Student: A phenylalanine on one of the target's helices stands out at this site. The target is a metalloregulator of the ArsR/SmtB family of transcription factors, and the binder is a nanobody.

The target sequence is: MNASDKLTELADMFHLMGDPTRLSILFACLDRARAVGELAVETGASASLVSHHLRLLRAARIVRAERRGRQIFYCAADAHIRDVLRDMVAHAGEPQVTVHDNSRPPAKPRRTRRKDVA

The starting nanobody is: QLQLVESGGGLVQAGGSMRLSCAASGSVRNYLMGWHRQAPGKQRELVAAIIVAFTKYDDSVKGRFTISRDNTKNTVYLQMNSLKVEDTAVYYCARLSLSRRRYSYWGQGTQVTVSS

In silico complex, binder last:
Amino acid sequence: MNASDKLTELADMFHLMGDPTRLSILFACLDRARAVGELAVETGASASLVSHHLRLLRAARIVRAERRGRQIFYCAADAHIRDVLRDMVAHAGEPQVTVHDNSRPPAKPRRTRRKDVA
Amino acid sequence: QLQLVESGGGLVQAGGSMRLSCAASGSVRNYLMGWHRQAPGKQRELVAAIIVAFTKYDDSVKGRFTISRDNTKNTVYLQMNSLKVEDTAVYYCARLSLSRRRYSYWGQGTQVTVSS
């Protein structure tokens, strides 16, 4: 009816943004609008692949198009999309995202102690 | 295994400029790359980050520092202008991971000392 449909819509938007190529395109035009050719250069993807992903992102209202003369430029749909991506970059830069996270010793028994039971 | 090697640090007078370089042993394209610094007695802090064409700067360096990359040389740069004594720190290049299940990679650091 209402809230469940909204959660599904939000999940679909995050799914679309979760693709590495689509994220690359978003970061290529986050700070200013760019045409397909510029986005292709910035992302290293072909212009046709960039155009394909832009159609998906535009349909989902993640990006918007601006016509400037004879060219179409793309940017984040609004400040909310821009702010979410900016905040994720800031999160990654937080001090002491410790490089020892994958070294967390399990809370298992002391295996060294089985040798010390002497 | 990605290796990052910083260079370009040293002693500089306040008001001066300096460019740091970070040579990577692998690609820097489409990765989140950052410069961090750690002054004596302080925590390491993000100075600048770049991903694709998006850049972000700490407020204390906006307008004075510029992060950039050269994907063909697998190198990330930090151009530092209008240097101040409070910019004195060890500067570290990093390729940052958002996931705890993947390593962030850090260089060894390069000392930047700004004298008045």

How do they meet?

Tutor: Every structure and outcome here is a computed prediction, with no binding measurements behind it. Numbering runs sequentially along each chain, without an antibody scheme. That phenylalanine is target Phe27, and Ile51, Val52 and Phe54 of the binder's CDR2 loop gather around it. In CDR3, binder Leu98 rests against target Ala92. Each candidate is made from the template, meaning the best design so far.

Student: How does changing the binder's asparagine 30 to leucine and arginine 100 to asparagine alter recognition of the target?

Tutor: Predicted recognition is about unchanged, so the template stays. In CDR1, Asn30 hydrogen-bonds to target Ser24, whereas Leu30 lies against target Thr43 in a shifted pose. Position 100, in CDR3, only grazes the target either way. The hydrogen bond seems replaceable.

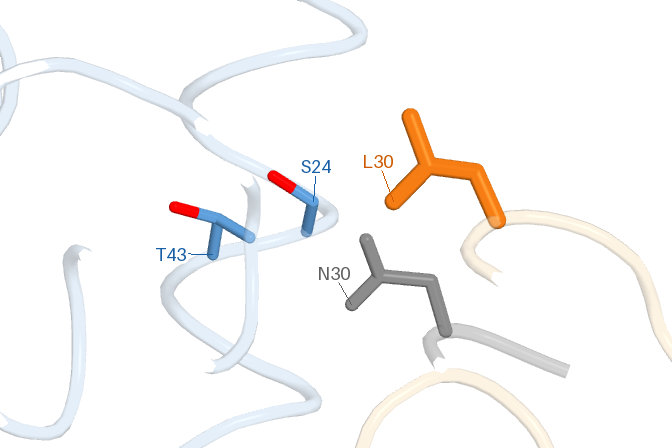
Asparagine 30 to leucine, with the old side chain gray, the new one orange, and target Ser24 and Thr43 blue. Throughout, dashed lines are the polar contacts of just the one model drawn; the text follows the consensus of the predictions, so the two can differ.

Student: Is binding impaired by leucine 96 to isoleucine together with leucine 98 to isoleucine?

Tutor: No, it's predicted to be preserved, though neither edit is kept. Ile96 settles against target Ala92, which Leu96 only brushes, and position 98 still touches that alanine. Rebranching these CDR3 side chains apparently adds little.

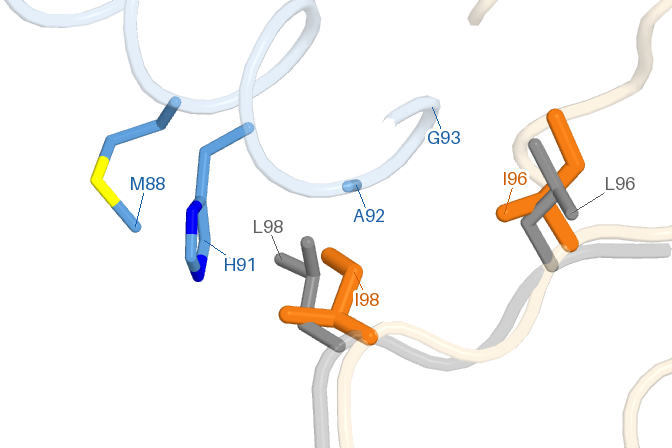
Leucines 96 and 98 to isoleucine, near target Met88, His91, Ala92 and Gly93.

Student: Consider phenylalanine 54 to leucine. Does it raise, lower or preserve binding?

Tutor: It lowers predicted binding. Binder Phe54 makes a backbone-to-backbone hydrogen bond with target Phe27 and nestles among target Phe27, Leu30, Asp31, Arg86 and Val89. With leucine, the binder cannot be placed reliably. Leucine is also hydrophobic, so the ring's size and flat shape probably matter.

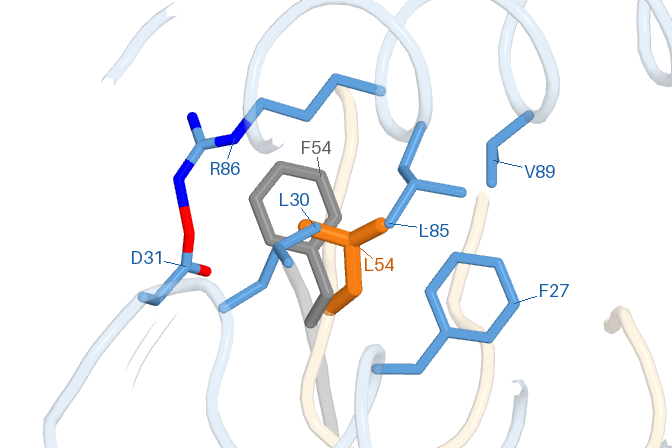
Phenylalanine 54 to leucine, among target Phe27, Leu30, Asp31, Arg86 and Val89.

Student: How does lysine 56 to tyrosine alter recognition?

Tutor: Predicted recognition improves, and this candidate becomes the template. In CDR2, Lys56 touches only target Ala90, while Tyr56 spans target Arg86, Val89 and Ala90. A broad ring plausibly covers this helix face better than a flexible chain. The gain comes despite binder Lys62 approaching target Arg86, another positive charge.

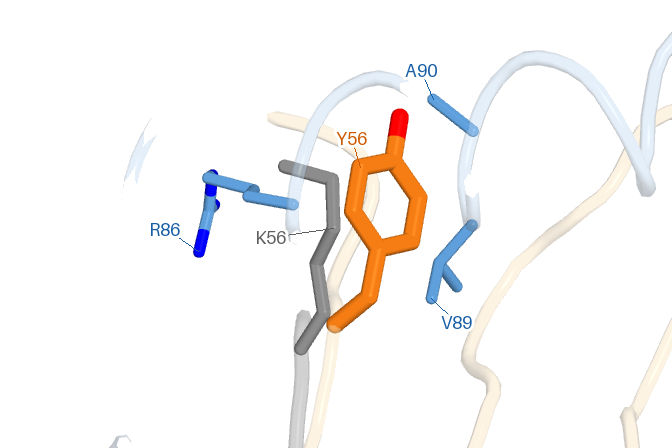
Lysine 56 to tyrosine, beside target Arg86, Val89 and Ala90.

Student: Is binding impaired by tyrosine 103 to tryptophan?

Tutor: Yes, in the prediction it is. Tyr103, in CDR3, has no lasting contact, while tryptophan hydrogen-bonds to the backbone of target Ala92 and leans on target Gly93. But the binder moves: its Arg29 meets target Gly44, while its Tyr56 leaves target Arg86 and its Leu98 leaves target Ala92. The new contacts seem to cost more than they bring.

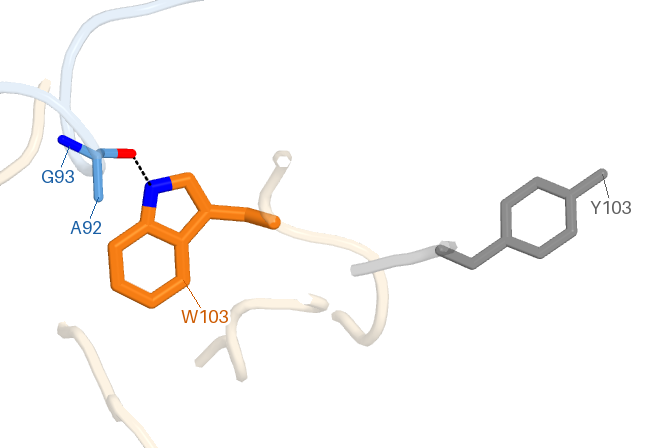
Tyrosine 103 to tryptophan, near target Ala92 and Gly93, with the old binder laid onto the new pose.

Student: Consider tyrosine 103 to glutamate. Does binding rise, fall or hold?

Tutor: It's predicted to hold, and the template keeps tyrosine. The pose changes, but neither side chain steadily engages the target, which may be why a charge is tolerated.

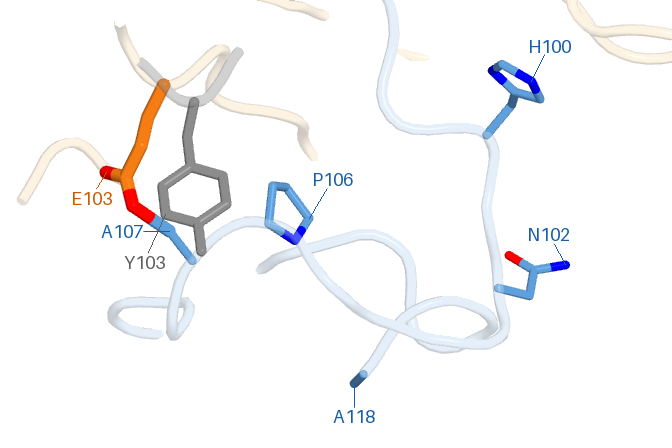
Tyrosine 103 to glutamate, with target His100, Asn102 and Pro106.

Student: How do arginine 29 to histidine and phenylalanine 54 to lysine alter recognition?

Tutor: Predicted recognition worsens greatly. In the template, CDR1's Arg29 hydrogen-bonds to the backbone of target Val41 and Glu42, and binder Phe54 sits against target Phe27 and its neighbours. This candidate has no trustworthy pose. Burying lysine's charge in that largely hydrophobic spot is probably costly, though either edit could contribute.

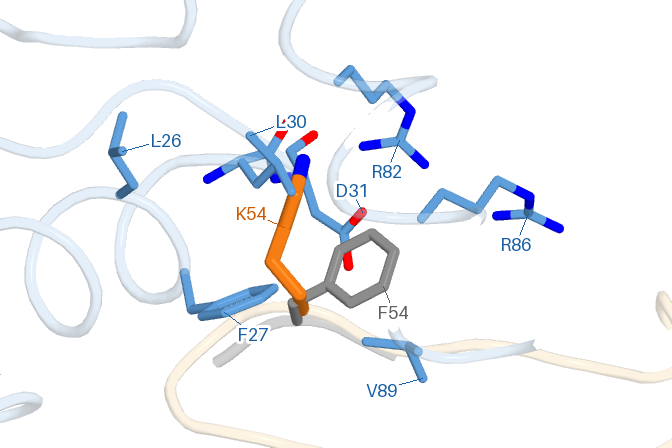
Phenylalanine 54 to lysine, laid onto the earlier pose among target Phe27, Leu30, Arg86 and Val89.

Student: Is binding impaired by tyrosine 56 to arginine?

Tutor: Yes, modelled binding is impaired. Arg56 keeps target Val89 and Ala90 but loses target Arg86 as the pose shifts, perhaps because the arginines repel. Binder Lys62 also moves away from that charge, without rescuing the candidate.

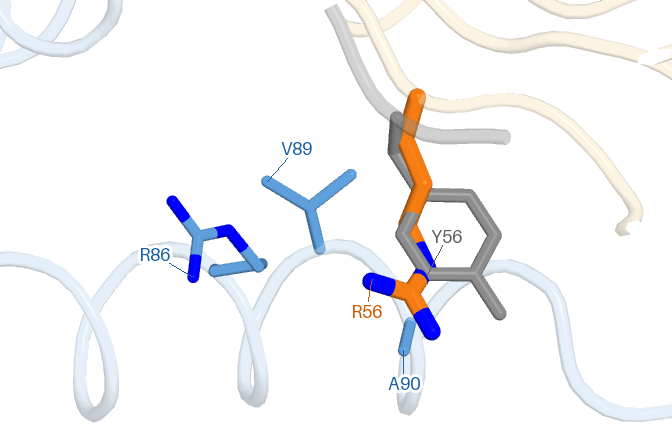
Tyrosine 56 to arginine, beside target Arg86, Val89 and Ala90.

Student: Consider valine 52 to phenylalanine along with tyrosine 56 to arginine. Do they raise, lower or preserve binding?

Tutor: They lower predicted binding sharply. Binder Val52 fits among target Ser24, Phe27, Ala28 and Glu42, but this candidate yields no dependable arrangement. Since the arginine alone does less harm, phenylalanine appears to add damage, probably through crowding.

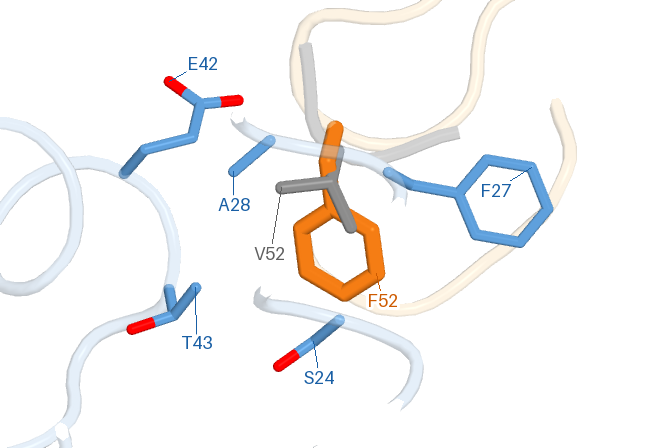
Valine 52 to phenylalanine, among target Ser24, Phe27, Ala28 and Glu42.

Student: How do alanine 53 to aspartate and tyrosine 103 to arginine affect recognition?

Tutor: Computed recognition worsens. Ala53, in CDR2, touches target Ala28 and Glu42. Aspartate keeps the alanine contact and forms salt bridges with target Arg32 and Arg34, but sits near the negative Glu42. The pose shifts, and binder Asn30 loses its hydrogen bond. Position 103 still has no steady partner, so I suspect the aspartate, though it isn't isolated.

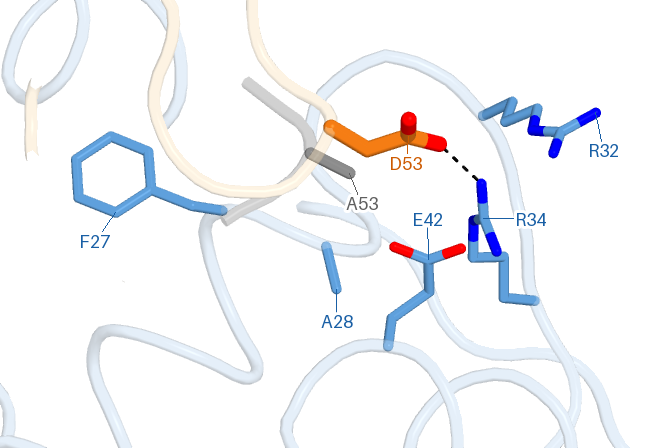
Alanine 53 to aspartate, near target Ala28, Arg32, Arg34 and Glu42.

Student: Is binding impaired by valine 52 to isoleucine with leucine 98 to phenylalanine?

Tutor: Not at all; it's predicted to be enhanced, and both edits join Tyr56 in the template. Ile52 keeps valine's four neighbours while adding one carbon. Phe98 reaches beyond target Ala92 to Met88 and Val89 on the same helix. Binder Asn30 loses its bond to target Ser24, and binder Lys62 withdraws from target Arg86. Fuller hydrophobic packing is a likely explanation, but the credit belongs to the pair.

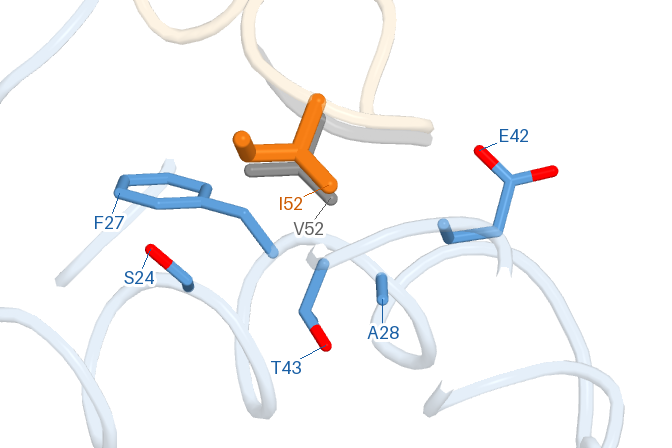
Valine 52 to isoleucine, among target Ser24, Phe27, Ala28 and Glu42.

Student: Consider tyrosine 56 to serine and serine 104 to threonine. Does binding rise, fall or hold?

Tutor: It's expected to fall. Ser56 only skims target Val89, giving up the ring's broad coverage, and CDR3's position 104 loses a faint contact with target Asn102. As the binder moves, its His36 and Thr55 lose hydrogen bonds to target Gly93 and Asp31, respectively. Serine is probably too short at 56.

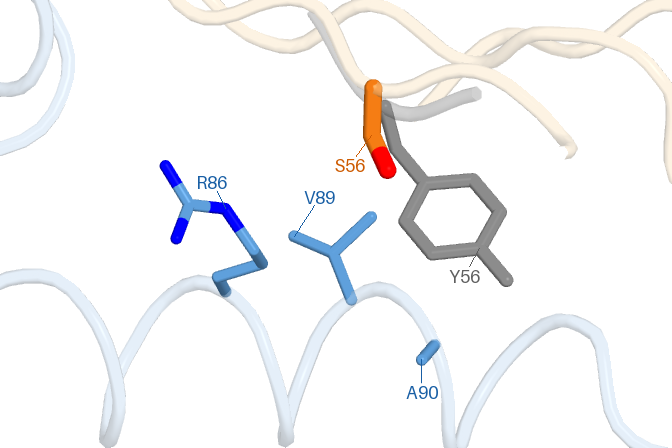
Tyrosine 56 to serine, beside target Arg86, Val89 and Ala90.

Student: How do phenylalanine 54 to glutamate and serine 104 to aspartate alter recognition?

Tutor: Predicted recognition becomes far worse. Glu54 keeps the backbone bond and gains a salt bridge with target Arg86, yet loses target Asp31 and Val89. Asp104 has no stable contact. In the shifted pose, binder Leu32, His36 and Ala53 also lose contacts. A salt bridge seems a poor substitute for the ring, although both edits are in play.

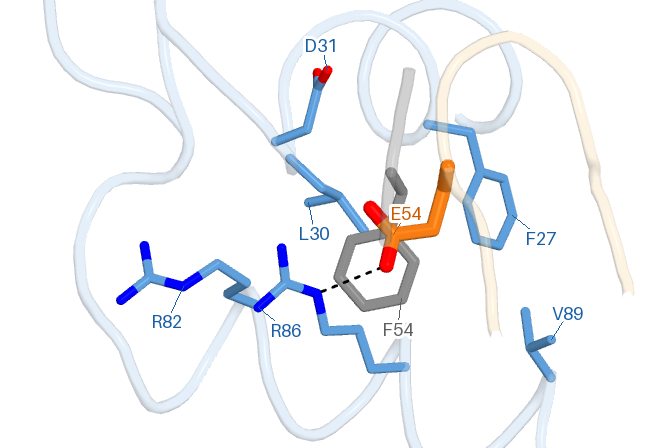
Phenylalanine 54 to glutamate, among target Phe27, Leu30, Asp31, Arg86 and Val89.

Student: Is binding impaired by isoleucine 51 to tyrosine?

Tutor: Yes, predicted binding suffers. Both side chains touch target Phe27, but with tyrosine the binder repositions, bringing its Lys62 near target Arg86 again. Isoleucine's compact, branched shape may suit that ring better.

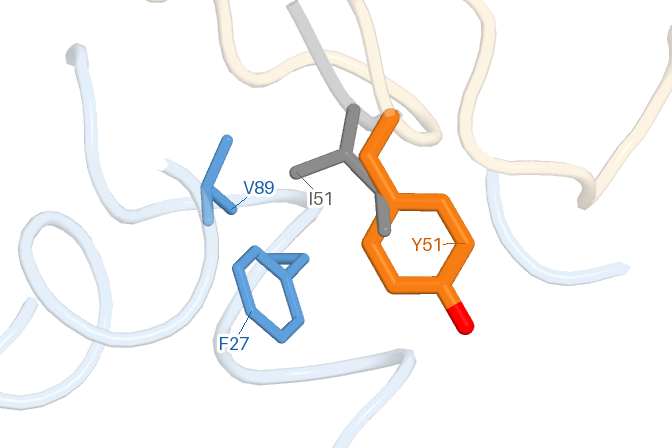
Isoleucine 51 to tyrosine, beside target Phe27 and Val89.

Student: Consider isoleucine 52 to leucine and leucine 96 to valine. Do they raise, lower or preserve binding?

Tutor: They lower modelled binding greatly. Leu52 loses target Ala28, while Val96 moves against target Ala92. The pose shifts, binder Thr55 loses a hydrogen bond to target Asp31, and binder Arg69 gains a salt bridge with target Glu42. Branching near the backbone, shared by valine and isoleucine, may matter at 52, but these contacts don't fully explain so large a drop.

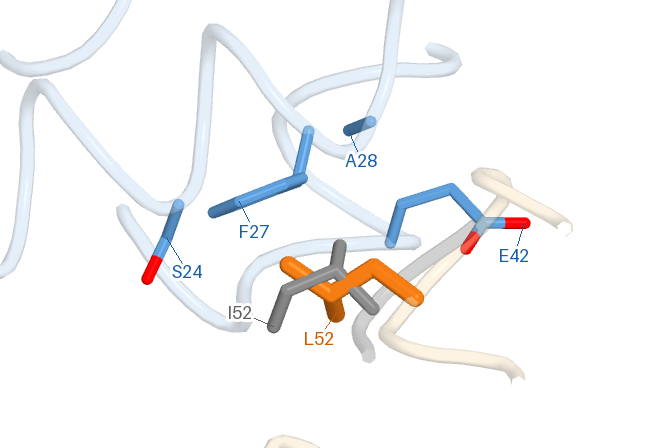
Isoleucine 52 to leucine, among target Ser24, Phe27, Ala28 and Glu42.

Student: How do isoleucine 51 to phenylalanine and phenylalanine 54 to methionine change recognition?

Tutor: It worsens severely in the prediction. Phe51 still meets target Phe27. Met54 retains most of the ring's neighbours, but in the altered pose it loses target Asp31 and the backbone bond to target Phe27. A flexible chain may anchor the loop less well, though the two effects can't be separated.

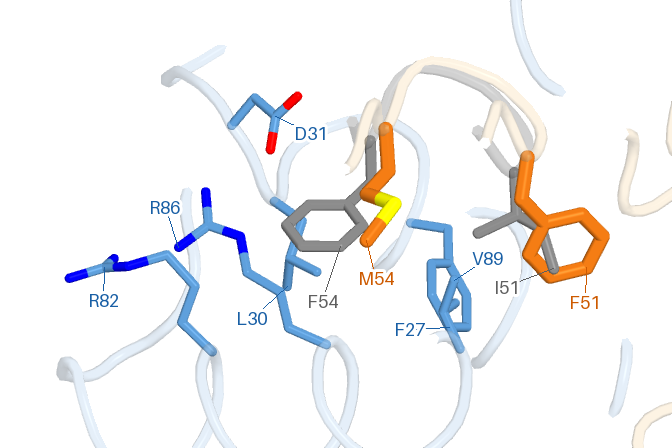
Isoleucine 51 to phenylalanine and phenylalanine 54 to methionine, near target Phe27, Leu30, Arg86 and Val89.

Student: Is binding impaired by tyrosine 103 to lysine with serine 104 to alanine?

Tutor: No, predicted binding is preserved, and the template stands. Binder Tyr103 and Ser104 merely brush target Arg110 and Asn102, respectively. Their replacements hold no steady contact and the pose shifts, but there is apparently little to lose here.

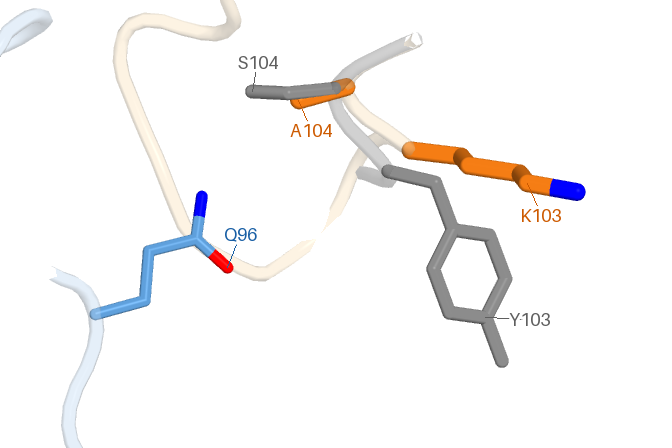
Tyrosine 103 to lysine and serine 104 to alanine, with target Gln96 and the old binder laid onto the new pose.

Student: Consider isoleucine 51 to leucine and threonine 55 to isoleucine. Does binding rise, fall or hold?

Tutor: Computed binding falls. Leu51 still touches target Phe27. In CDR2, Thr55 hydrogen-bonds to target Asp31 through both backbone and side chain; isoleucine, lacking a hydroxyl, keeps only the backbone bond. The binder shifts, and its Leu32 leaves target Val89. Either the missing hydroxyl or the new shape at 51 could be responsible.

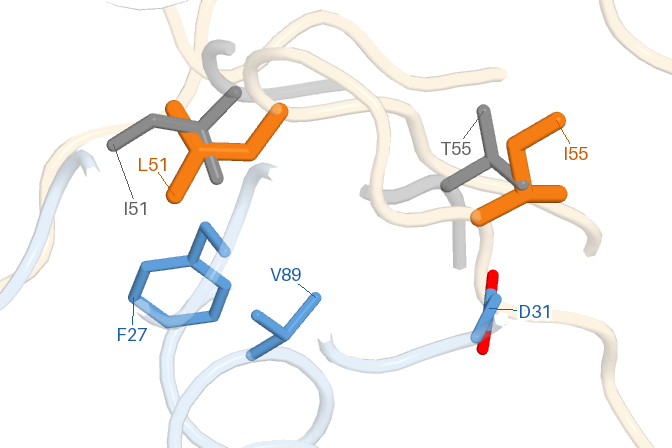
Isoleucine 51 to leucine and threonine 55 to isoleucine, near target Phe27, Asp31 and Val89.

Student: How does tyrosine 103 to glutamine alter recognition?

Tutor: Predicted recognition is essentially unchanged, so the edit isn't kept. Glutamine gives up a glancing contact with target Arg110 and finds no regular partner, consistent with a peripheral position.

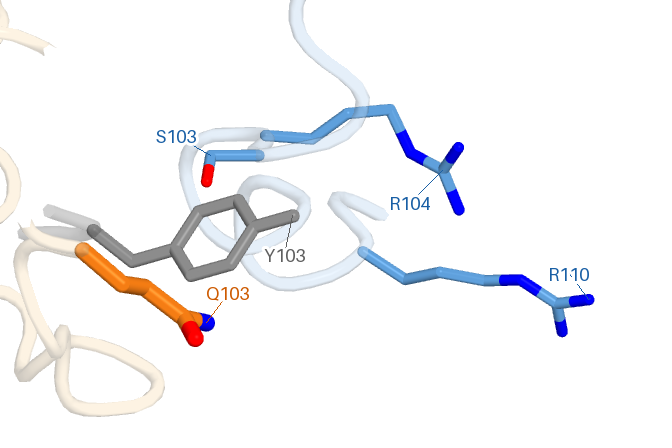
Tyrosine 103 to glutamine, with target Ser103, Arg104 and Arg110.

Student: Which design comes out best overall?

Tutor: The template carrying lysine 56 to tyrosine, valine 52 to isoleucine and leucine 98 to phenylalanine. It is predicted to bind far better than the start, and its interface is modelled with confidence.

Its sequence is: QLQLVESGGGLVQAGGSMRLSCAASGSVRNYLMGWHRQAPGKQRELVAAIIIAFTYYDDSVKGRFTISRDNTKNTVYLQMNSLKVEDTAVYYCARLSFSRRRYSYWGQGTQVTVSS

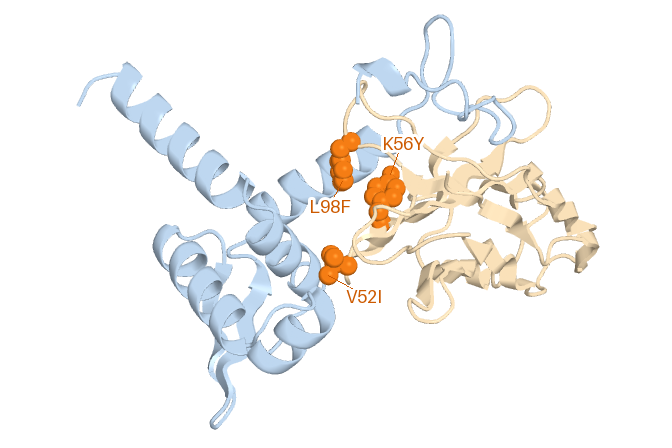
The whole final complex, with the target pale blue, the binder pale orange, and side chains that differ from the start as orange spheres.

Student: So what does this target want from a binder?

Tutor: The predictions favor a CDR2 closely fitted around target Phe27. On the binder, that means isoleucine at 51, a side chain branched near the backbone at 52, and above all phenylalanine at 54, since every candidate replacing it fares worse. Paired edits also suggest keeping a small, neutral Ala53 and the Thr55 hydroxyl that bonds to target Asp31.

Along the target helix from Arg86 to Ala92, they favor aromatic coverage: binder Tyr56, which helps on its own, and Phe98, favored together with Ile52. Binder position 103 tolerates several polar or charged side chains, though tryptophan there disturbs the pose.

They argue against extra bulk at 51, a ring or leucine at 52, and short or positive side chains at 56. They also warn against gaining salt bridges or hydrogen bonds at the expense of the existing fit.